# Shaping a minibinder for ribosomal protein S8

The target is a protein from Aquibacillus annotated as ribosomal protein S8, possibly a single domain of it. Its site is a long, mostly hydrophobic surface built from strands, helices and loops, with several lysines and arginines.

Target sequence: MRSEHKKDNSTLKKSEASNHISIPITKSMMDFMLKYKTPKGIDALHVILHNGFIELSGIATKKLVKIPFNIKLKPIKTEHRKIYFEILELKPVNLKWLNKLIFQKPPILSYNDVVIMDLNGIKRLRTLPYGTISDLEVKENFIWCHVDLK

Starting binder, 94 residues: DEDEDEEAIEEAVEELIEEIDDDDDEEEKEFAKEFVKEFLRTFKEHSKHRKPDPEPAIFFFALLLLALEIVKAFADFLLDPRGSRRRRRRRRRN

Predicted structure:
């Protein structure tokens, strides 16, 4: 009797079991984070969640210089603890050779025609023995982070 | 009930978040507590039959932190396009 161990239900059970989790990130939680952690030199930073992509806008400010900016990022792929973002919009400037200089900031960020976010760039995540990002979705006013904890 | 262990989980997650953030300001501790409460409320609302663990909160916080790094990278460039000090240092080390 061996049909037995086919366990084709393992995918479904893994999705329903404690080994898989979907973490919703709300606009209110992002606004809460921005209240305390807005980077220096940025004013009026805010996030807009669209179906399929994230919009980040603000004003880069230093003394008398004020430069409005807009960034639209679409998550297109995940791999272990990396998330790949396609740049849909980057104002006021969007040039591939320049983007590599801007977003090549290891261990956290890298650029290869897309922006790559590596959560293992954070020490605490590197020490976790397991946990991978299986998908990232922007829908219904949430960012859904799907994590396999096994 | 089981969600009443929330304070113990908050304490563990707060410790982990503080190590990621590396701040020990009292306002940062209050932020961590409120962030964990908001996370757990959202988690309970959208995740049935799941026990709240520190790892989901850490992944969640890390995601938000790194999204801010993308914004910071671009804003820093806009304000100082010749901020190649870090770029040159990296290229020479690679």
């Amino acid at each position: 009797m061996r049909s037995e161990h086919k366990k084709d239900n393992s995918t479904l059970k893994k999705s329903e079991a404690s080994n898989h989790i979907s973490i919703p990130i709300t606009k209110s939680m992002m606004d809460f984070m921005l209240k305390y952690k807005t980077p220096k030199g940025i004013d009026a930073l805010h996030v807009i969640l669209h179906n399929g992509f994230i919009e980040l806008s603000g004003i880069a400010t230093k003394k008398l210089v004020k430069i409005p900016f807009n960034i639209k990022l679409k998550p297109i792929k995940t791999e272990h603890r990396k998330i790949y973002f396609e740049i849909l919009e980057l104002k006021p400037v969007n040039l591939k050779w320049l983007n590599k200089l801007i977003f090549q900031k290891p261990p956290i960020l890298s650029y290869n025609d897309v922006v790559i976010m590596d959560l293992n760039g954070i020490k605490r995540l590197r020490t976790l023995p397991y946990g991978t990002i299986s998908d990232l979705e922007v829908k219904e006013n949430f960012i859904w982070c799907h994590v396999d904890l096994k | 009930d089981e969600d009443e262990d929330e304070e113990a989980i908050e304490e563990a997650v707060e410790e982990l978040i503080e190590e990621i953030d590396d701040d020990d300001d009292e306002e940062e501790k209050e932020f961590a507590k409120e962030f964990v409460k908001e996370f757990l409320r959202t988690f309970k609302e959208h995740s049935k039959h799941r026990k709240p663990d520190p790892e989901p909160a850490i992944f969640f916080f890390a995601l938000l932190l790194l999204a801010l790094e993308i914004v910071k990278a671009f804003a820093d460039f806009l304000l100082d396009p010749r901020g190649s000090r870090r770029r040159r240092r990296r290229r020479r080390r690679n």

All structures and binding outcomes here are computational estimates, and none has been measured. Each step makes substitutions in the incumbent, the best binder so far, and they are carried forward only where stated.

## The second and third helices

Problem: Binder E38 hydrogen-bonds to target S28, R50 to the backbone of target A17 and H20, and L63 rests on target I83 and C145. Does E38L/R50K/L63Q strengthen binding?

Solution: No, predicted binding weakens greatly, and no reliable complex emerges. A polar glutamine among hydrophobic strand residues is a plausible cause, though it is not tested alone.

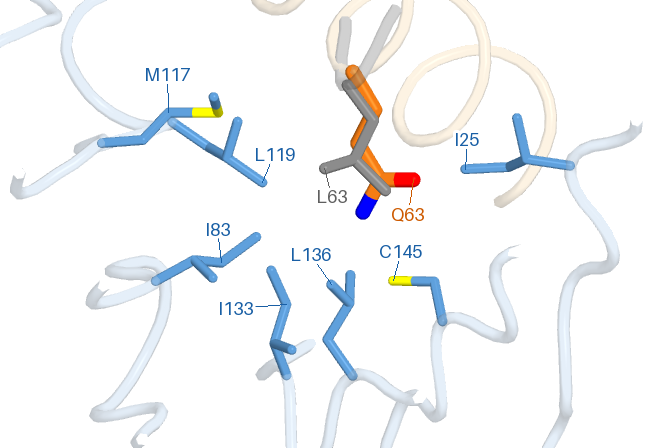
L63Q near target I83 and C145, with the old side chain gray, the new one orange and target residues blue. These views use one predicted model apiece and draw its polar contacts as dashes; the text counts only contacts that most of the models share.

Problem: Binder F35 lies against target M29 and F32, and L65 against target M33. Should F35M/L65W worry us?

Solution: No, it seems to leave modelled binding alone. Methionine keeps only target F32, while tryptophan adds target K37. This helical patch apparently accepts other hydrophobic shapes.

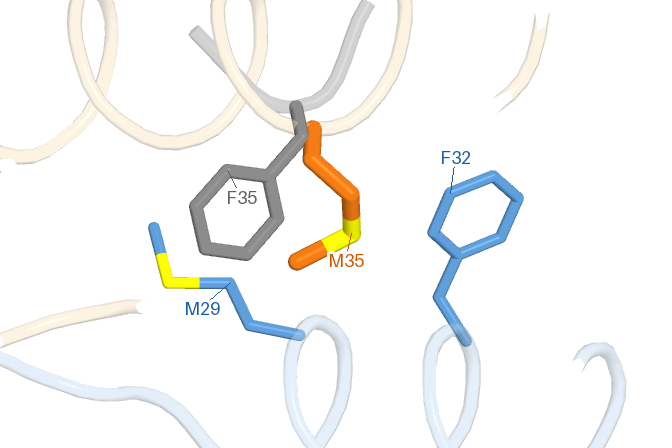
F35M beside target M29 and F32.

Problem: Binder E19 grazes target R124, while F59 nestles among target residues including L125, L128, I133 and V147. Following E19N/F59K, how does the binder compare with the incumbent?

Solution: It is predicted to bind far worse and cannot be placed with confidence. Burying lysine's charge in that greasy pocket is probably costly.

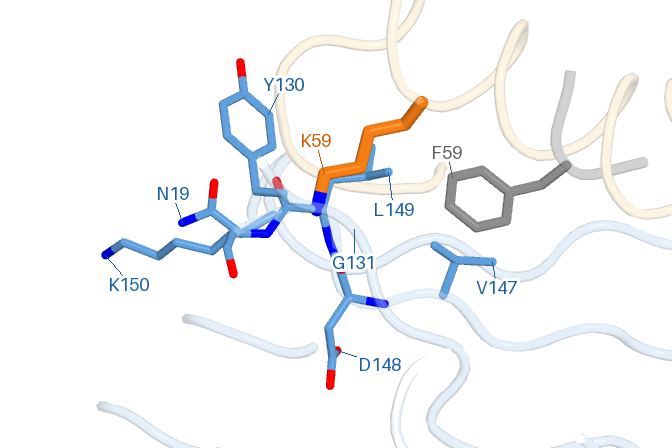
F59K laid onto the incumbent's pose, near target Y130, V147 and L149.

Problem: Binder H46 touches target P24 and W144; L66, target I108, M117, L119 and I122; and A73, target F103 and K105. What is the effect of H46I/L66Y/A73V?

Solution: Negative, by prediction. Isoleucine loses target W144, valine keeps alanine's partners, and tyrosine adds a hydrogen bond to the backbone of target D118. The lost ring contact or crowding by larger side chains may outweigh that bond.

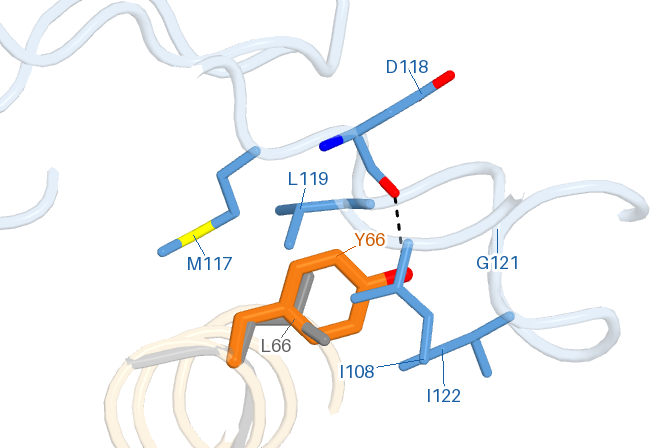
L66Y among target I108, M117, D118 and L119.

Problem: Binder I70 meets target L73, F103, L109 and V115, while R87 has no lasting partner. Does I70L/R87L damage the interface?

Solution: No, computed binding holds. Leucine trades target L109 for I71 and M117, suggesting that this pocket tolerates different branching in a similarly sized hydrocarbon.

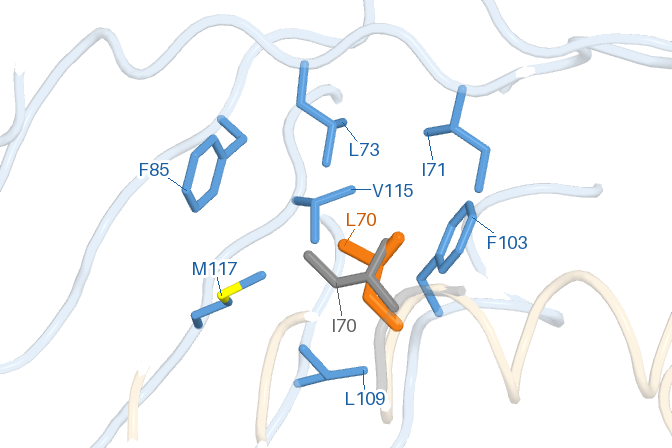
I70L among target I71, L73, F103 and M117.

Problem: Binder E19 skims target R124, F31 covers target F32, M33 and Y36, and F59 fills the pocket around target I133. Is E19R/F31P/F59D a help, a hindrance or neither?

Solution: A severe predicted hindrance, with no dependable bound arrangement. Proline may disrupt the second helix, and aspartate would put a charge in a hydrophobic pocket. Either could suffice.

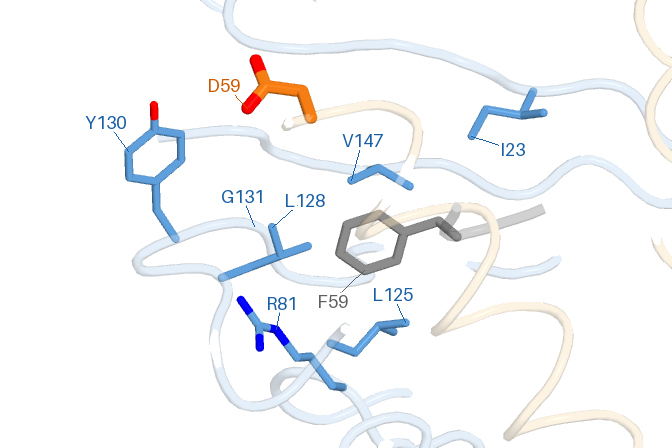
F59D laid onto the incumbent's pose, near target R81, L128 and V147.

Problem: In the second helix, binder E28 has no steady partner, and E38 hydrogen-bonds to target S28 and touches target M29. Does E28N/E38M bring stronger binding?

Solution: Yes, stronger binding is predicted, and this becomes the incumbent. Asparagine hydrogen-bonds to target K37, while methionine spreads across target S28, M29 and F32. A flexible nonpolar chain plausibly suits that patch better than a carboxylate, but this step cannot divide the credit.

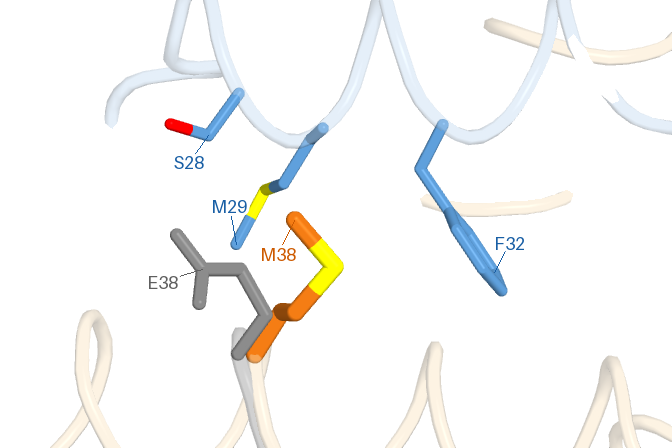
E38M against target S28, M29 and F32.

## The third helix and its flanks

Problem: Binder L66 sits by target I108, M117, L119 and I122, F77 leans on target L98 and I102, and R89 makes no stable contact. Should L66V/F77D/R89D worry us?

Solution: Yes, binding is predicted to worsen sharply. Valine no longer reaches target I122, and aspartate leaves target L98 while forming a salt bridge with target K105. The ion pair probably cannot repay the lost hydrophobic burial.

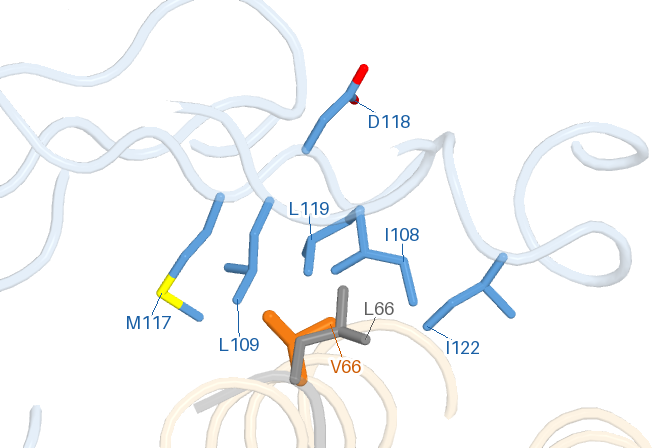
L66V near target I108, M117, L119 and I122.

Problem: Binder E19 now hydrogen-bonds to the backbone of target K123 and R124, and F39 contacts target I23. What does E19D/F39V do to binding?

Solution: The predicted effect is strongly negative. Aspartate preserves those bonds, whereas valine exchanges target I23 for M29. That points tentatively to the missing aromatic ring.

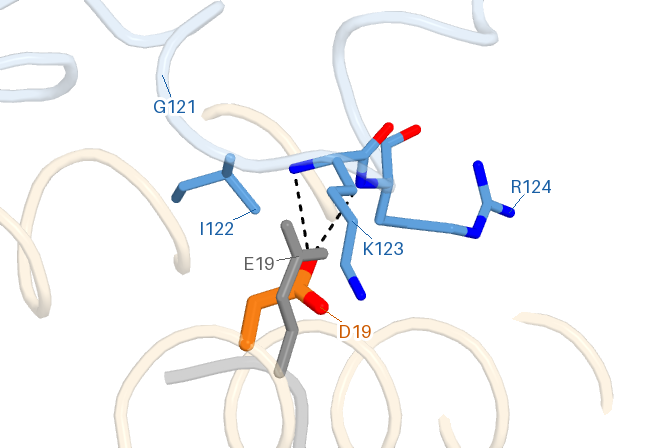
E19D beside target I122, K123 and R124.

Problem: Binder I20 touches target I122, and H46 lies on target P24 and W144. Does I20L/H46Y harm the interface?

Solution: No, binding is expected to hold. Both replacements keep those partners, probably because one hydrocarbon replaces another and a ring replaces a ring.

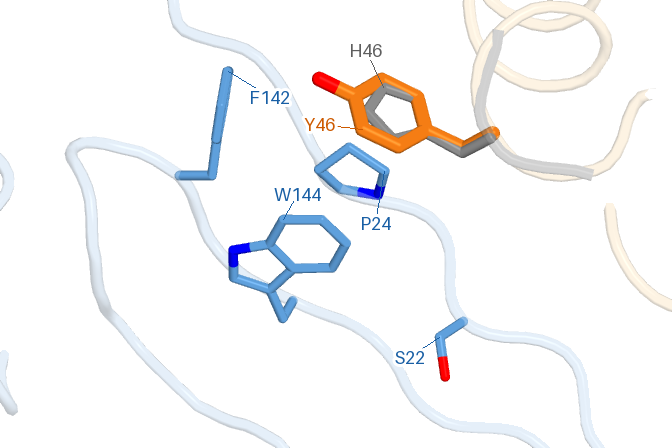
H46Y near target P24 and W144.

Problem: Binder T42 meets target P24 and M29, E69 brushes target L109, and I70 sits among target L73, F85, F103, L109 and V115. How does T42Y/E69L/I70S compare with the incumbent?

Solution: It binds far worse in prediction, yielding no trustworthy complex. Serine may leave a hydrophobic pocket underfilled, or tyrosine may not fit in threonine's space.

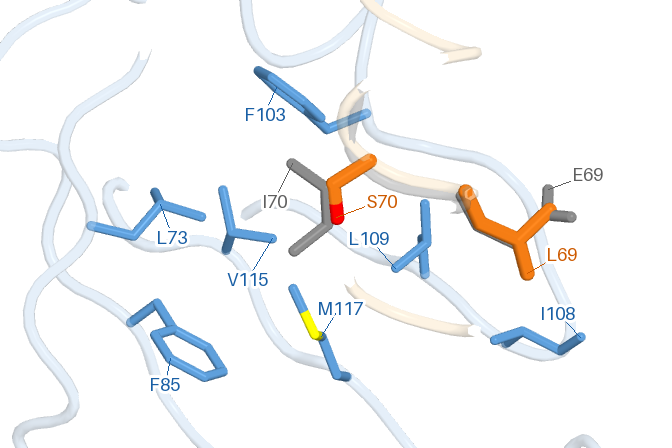
I70S and E69L near target L73, F103, L109 and V115.

Problem: Early in the third helix, binder F59 contacts target R81, L125, L128, G131, I133 and V147; F60, target I23, I25 and M29; and A62, target L119 and L125. What is the verdict on F59I/F60A/A62G?

Solution: A help to predicted binding, so all three join the incumbent. Isoleucine gives up target R81 and L125, alanine retains only target I23, and glycine hardly reaches the target. Elsewhere, binder E15, F39 and H46 gain target R124, M29 and F142, respectively. Less bulk may let the helices settle better, although the local contacts alone do not explain the gain.

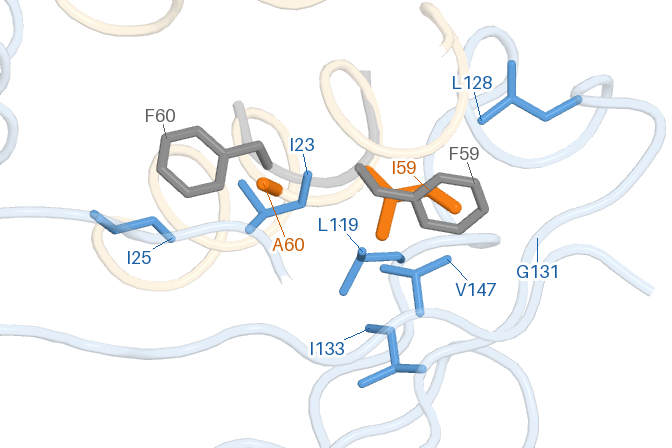
F59I and F60A among target I23, L128, I133 and V147.

## The first helix and the pockets along the third

Problem: Binder L16 touches target R124 and L125, D21 grazes target K37, and F74 is enclosed by target residues including F69, P92 and F103. Does L16F/D21F/F74W strengthen binding?

Solution: No, modelled binding roughly matches the incumbent's. Binder F16 adds target I122, F21 rests on target K37, and W74 loses target P92 but hydrogen-bonds to the backbone of target K91. The extra aromatic bulk seems tolerated without being useful.

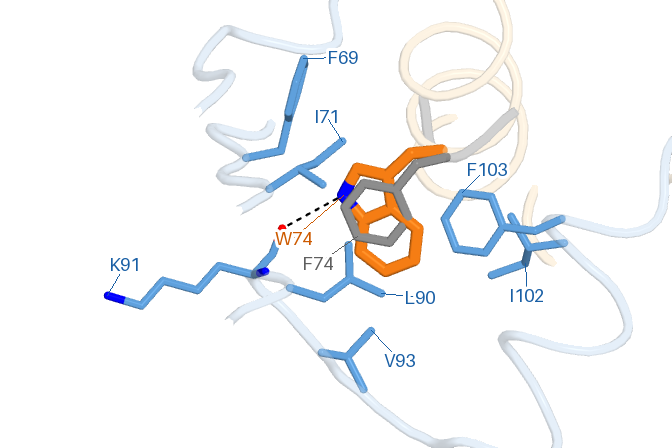
F74W among target F69, K91 and F103.

Problem: Binder A12 just reaches target R124, while I59 contacts target L128, G131, I133 and V147. Is A12Y/I59L cause for concern?

Solution: Yes, predicted binding worsens. Tyrosine finds no steady partner, and leucine swaps target I133 and V147 for R81. Isoleucine's shape may fit those strand residues better, though the tyrosine could share the blame.

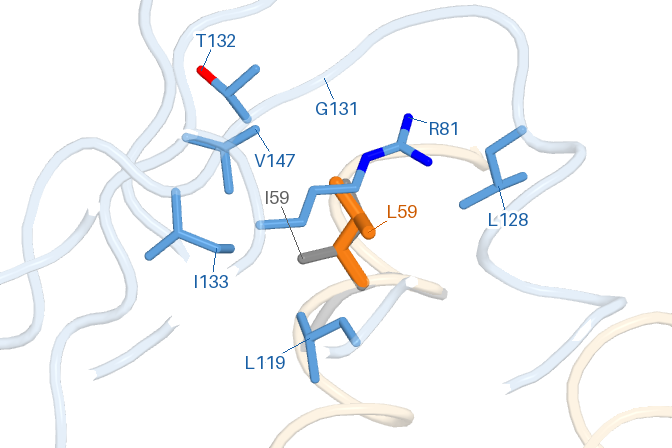
I59L near target R81, L128, I133 and V147.

Problem: Binder N28 hydrogen-bonds to target K37, I70 occupies the pocket around target F85 and F103, and V71 touches target L45, L56 and F69. What is the effect of N28D/I70H/V71A?

Solution: Negative, as computed. Aspartate loses the bond, histidine exchanges target F85 for M117, and alanine loses valine's partners. A more polar, less complete filling of these neighbouring pockets is a likely reason.

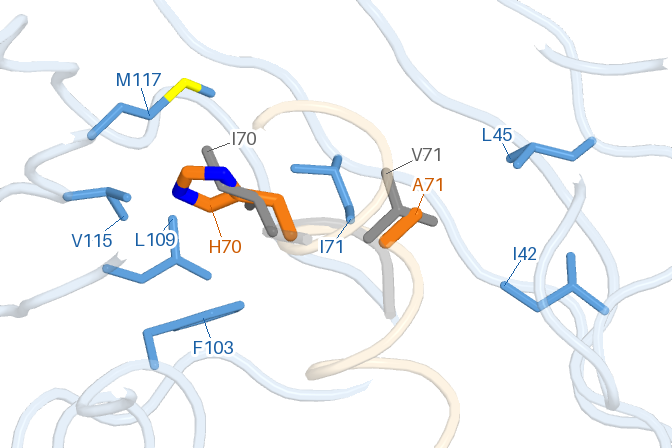
I70H and V71A near target L45, F103, V115 and M117.

Problem: Binder I59 reaches target I133 and V147, among others, and L64 lies against target I25, M30 and M33. Does I59V/L64N damage the interface?

Solution: Yes, predicted binding suffers. Valine touches target I23 and Y130 instead of its former pocket. Asparagine hydrogen-bonds to the backbone of target M30 but loses target I25. Both probably sacrifice hydrophobic packing.

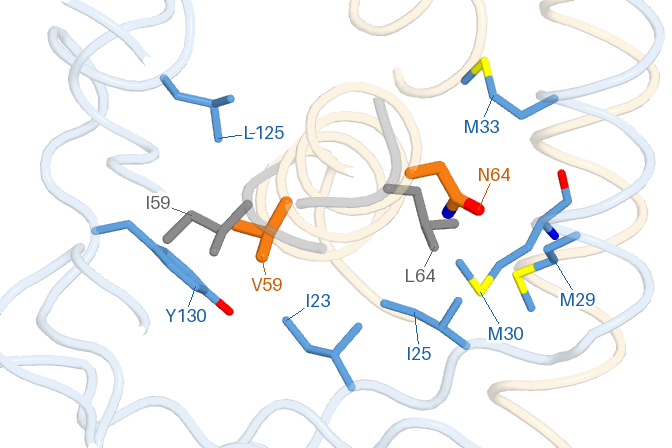
I59V and L64N near target I23, M30, M33 and Y130.

## The edges of the site

Problem: Binder N28 hydrogen-bonds to target K37, and loop residue D53 skims target L149. After N28S/D53T, how does the binder compare?

Solution: It is predicted to bind comparably, though neither new residue holds a target contact. The asparagine's bond thus looks dispensable, hinting that E38M matters more in the earlier gain.

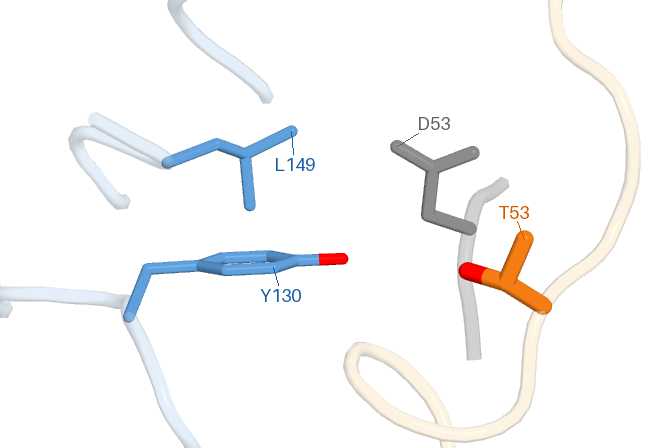
D53T near target Y130 and L149.

Problem: Binder K48 has no regular partner, H49 touches target I21, and P56 meets target I21, I23, V147 and L149. Does K48G/H49D/P56A help, hinder or do neither?

Solution: Neither, really, by prediction. Glycine and aspartate make no steady contact, and alanine keeps target I23 and V147. Binder R50 and D53 pick up target I21 and L149, respectively, so the loop may compensate.

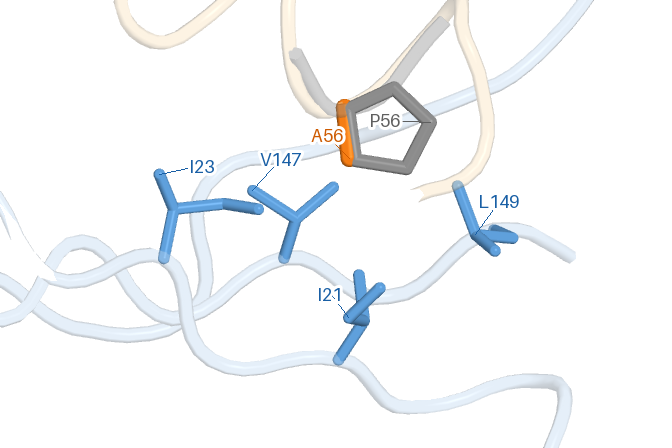
P56A among target I21, I23, V147 and L149.

## The whole interface

The best design carries E28N/E38M/F59I/F60A/A62G. It is predicted to bind far better than the start, with a confidently modelled interface.

Best sequence: DEDEDEEAIEEAVEELIEEIDDDDDEENKEFAKEFVKMFLRTFKEHSKHRKPDPEPAIIAFGLLLLALEIVKAFADFLLDPRGSRRRRRRRRRN

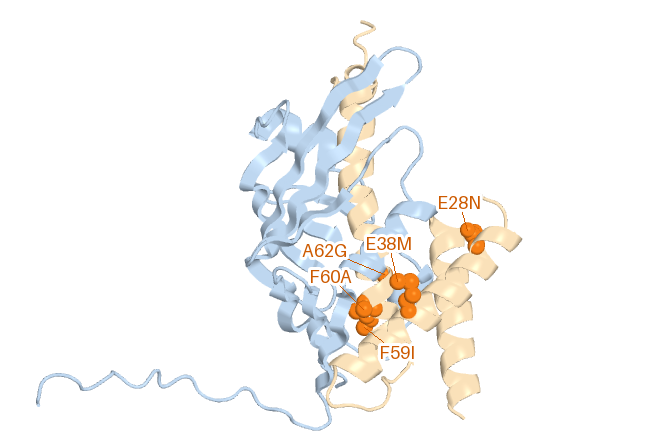
The final complex, with the target pale blue, the binder pale orange and side chains that differ from the start as orange spheres.

The predictions favor a long hydrophobic face on the binder's third helix, carried by I59, L63, L64, L66, I70, V71, F74, F77 and L78. Isoleucine suits binder position 59 alongside small residues at 60 and 62. Position 70 accepts isoleucine or leucine, and 74 phenylalanine or tryptophan. On the second helix, the favored pattern has phenylalanines at 31 and 39, a hydrophobic residue at 35, methionine at 38 and a ring at 46. The following loop is more forgiving.

Because substitutions come in groups, these preferences remain inferences. The predictions argue against charged or polar side chains at binder positions 59, 63, 64, 70 and 77, against shrinking 39 or 71, and against resizing 66. They favor a close hydrophobic fit over a hydrogen bond or salt bridge gained at its expense.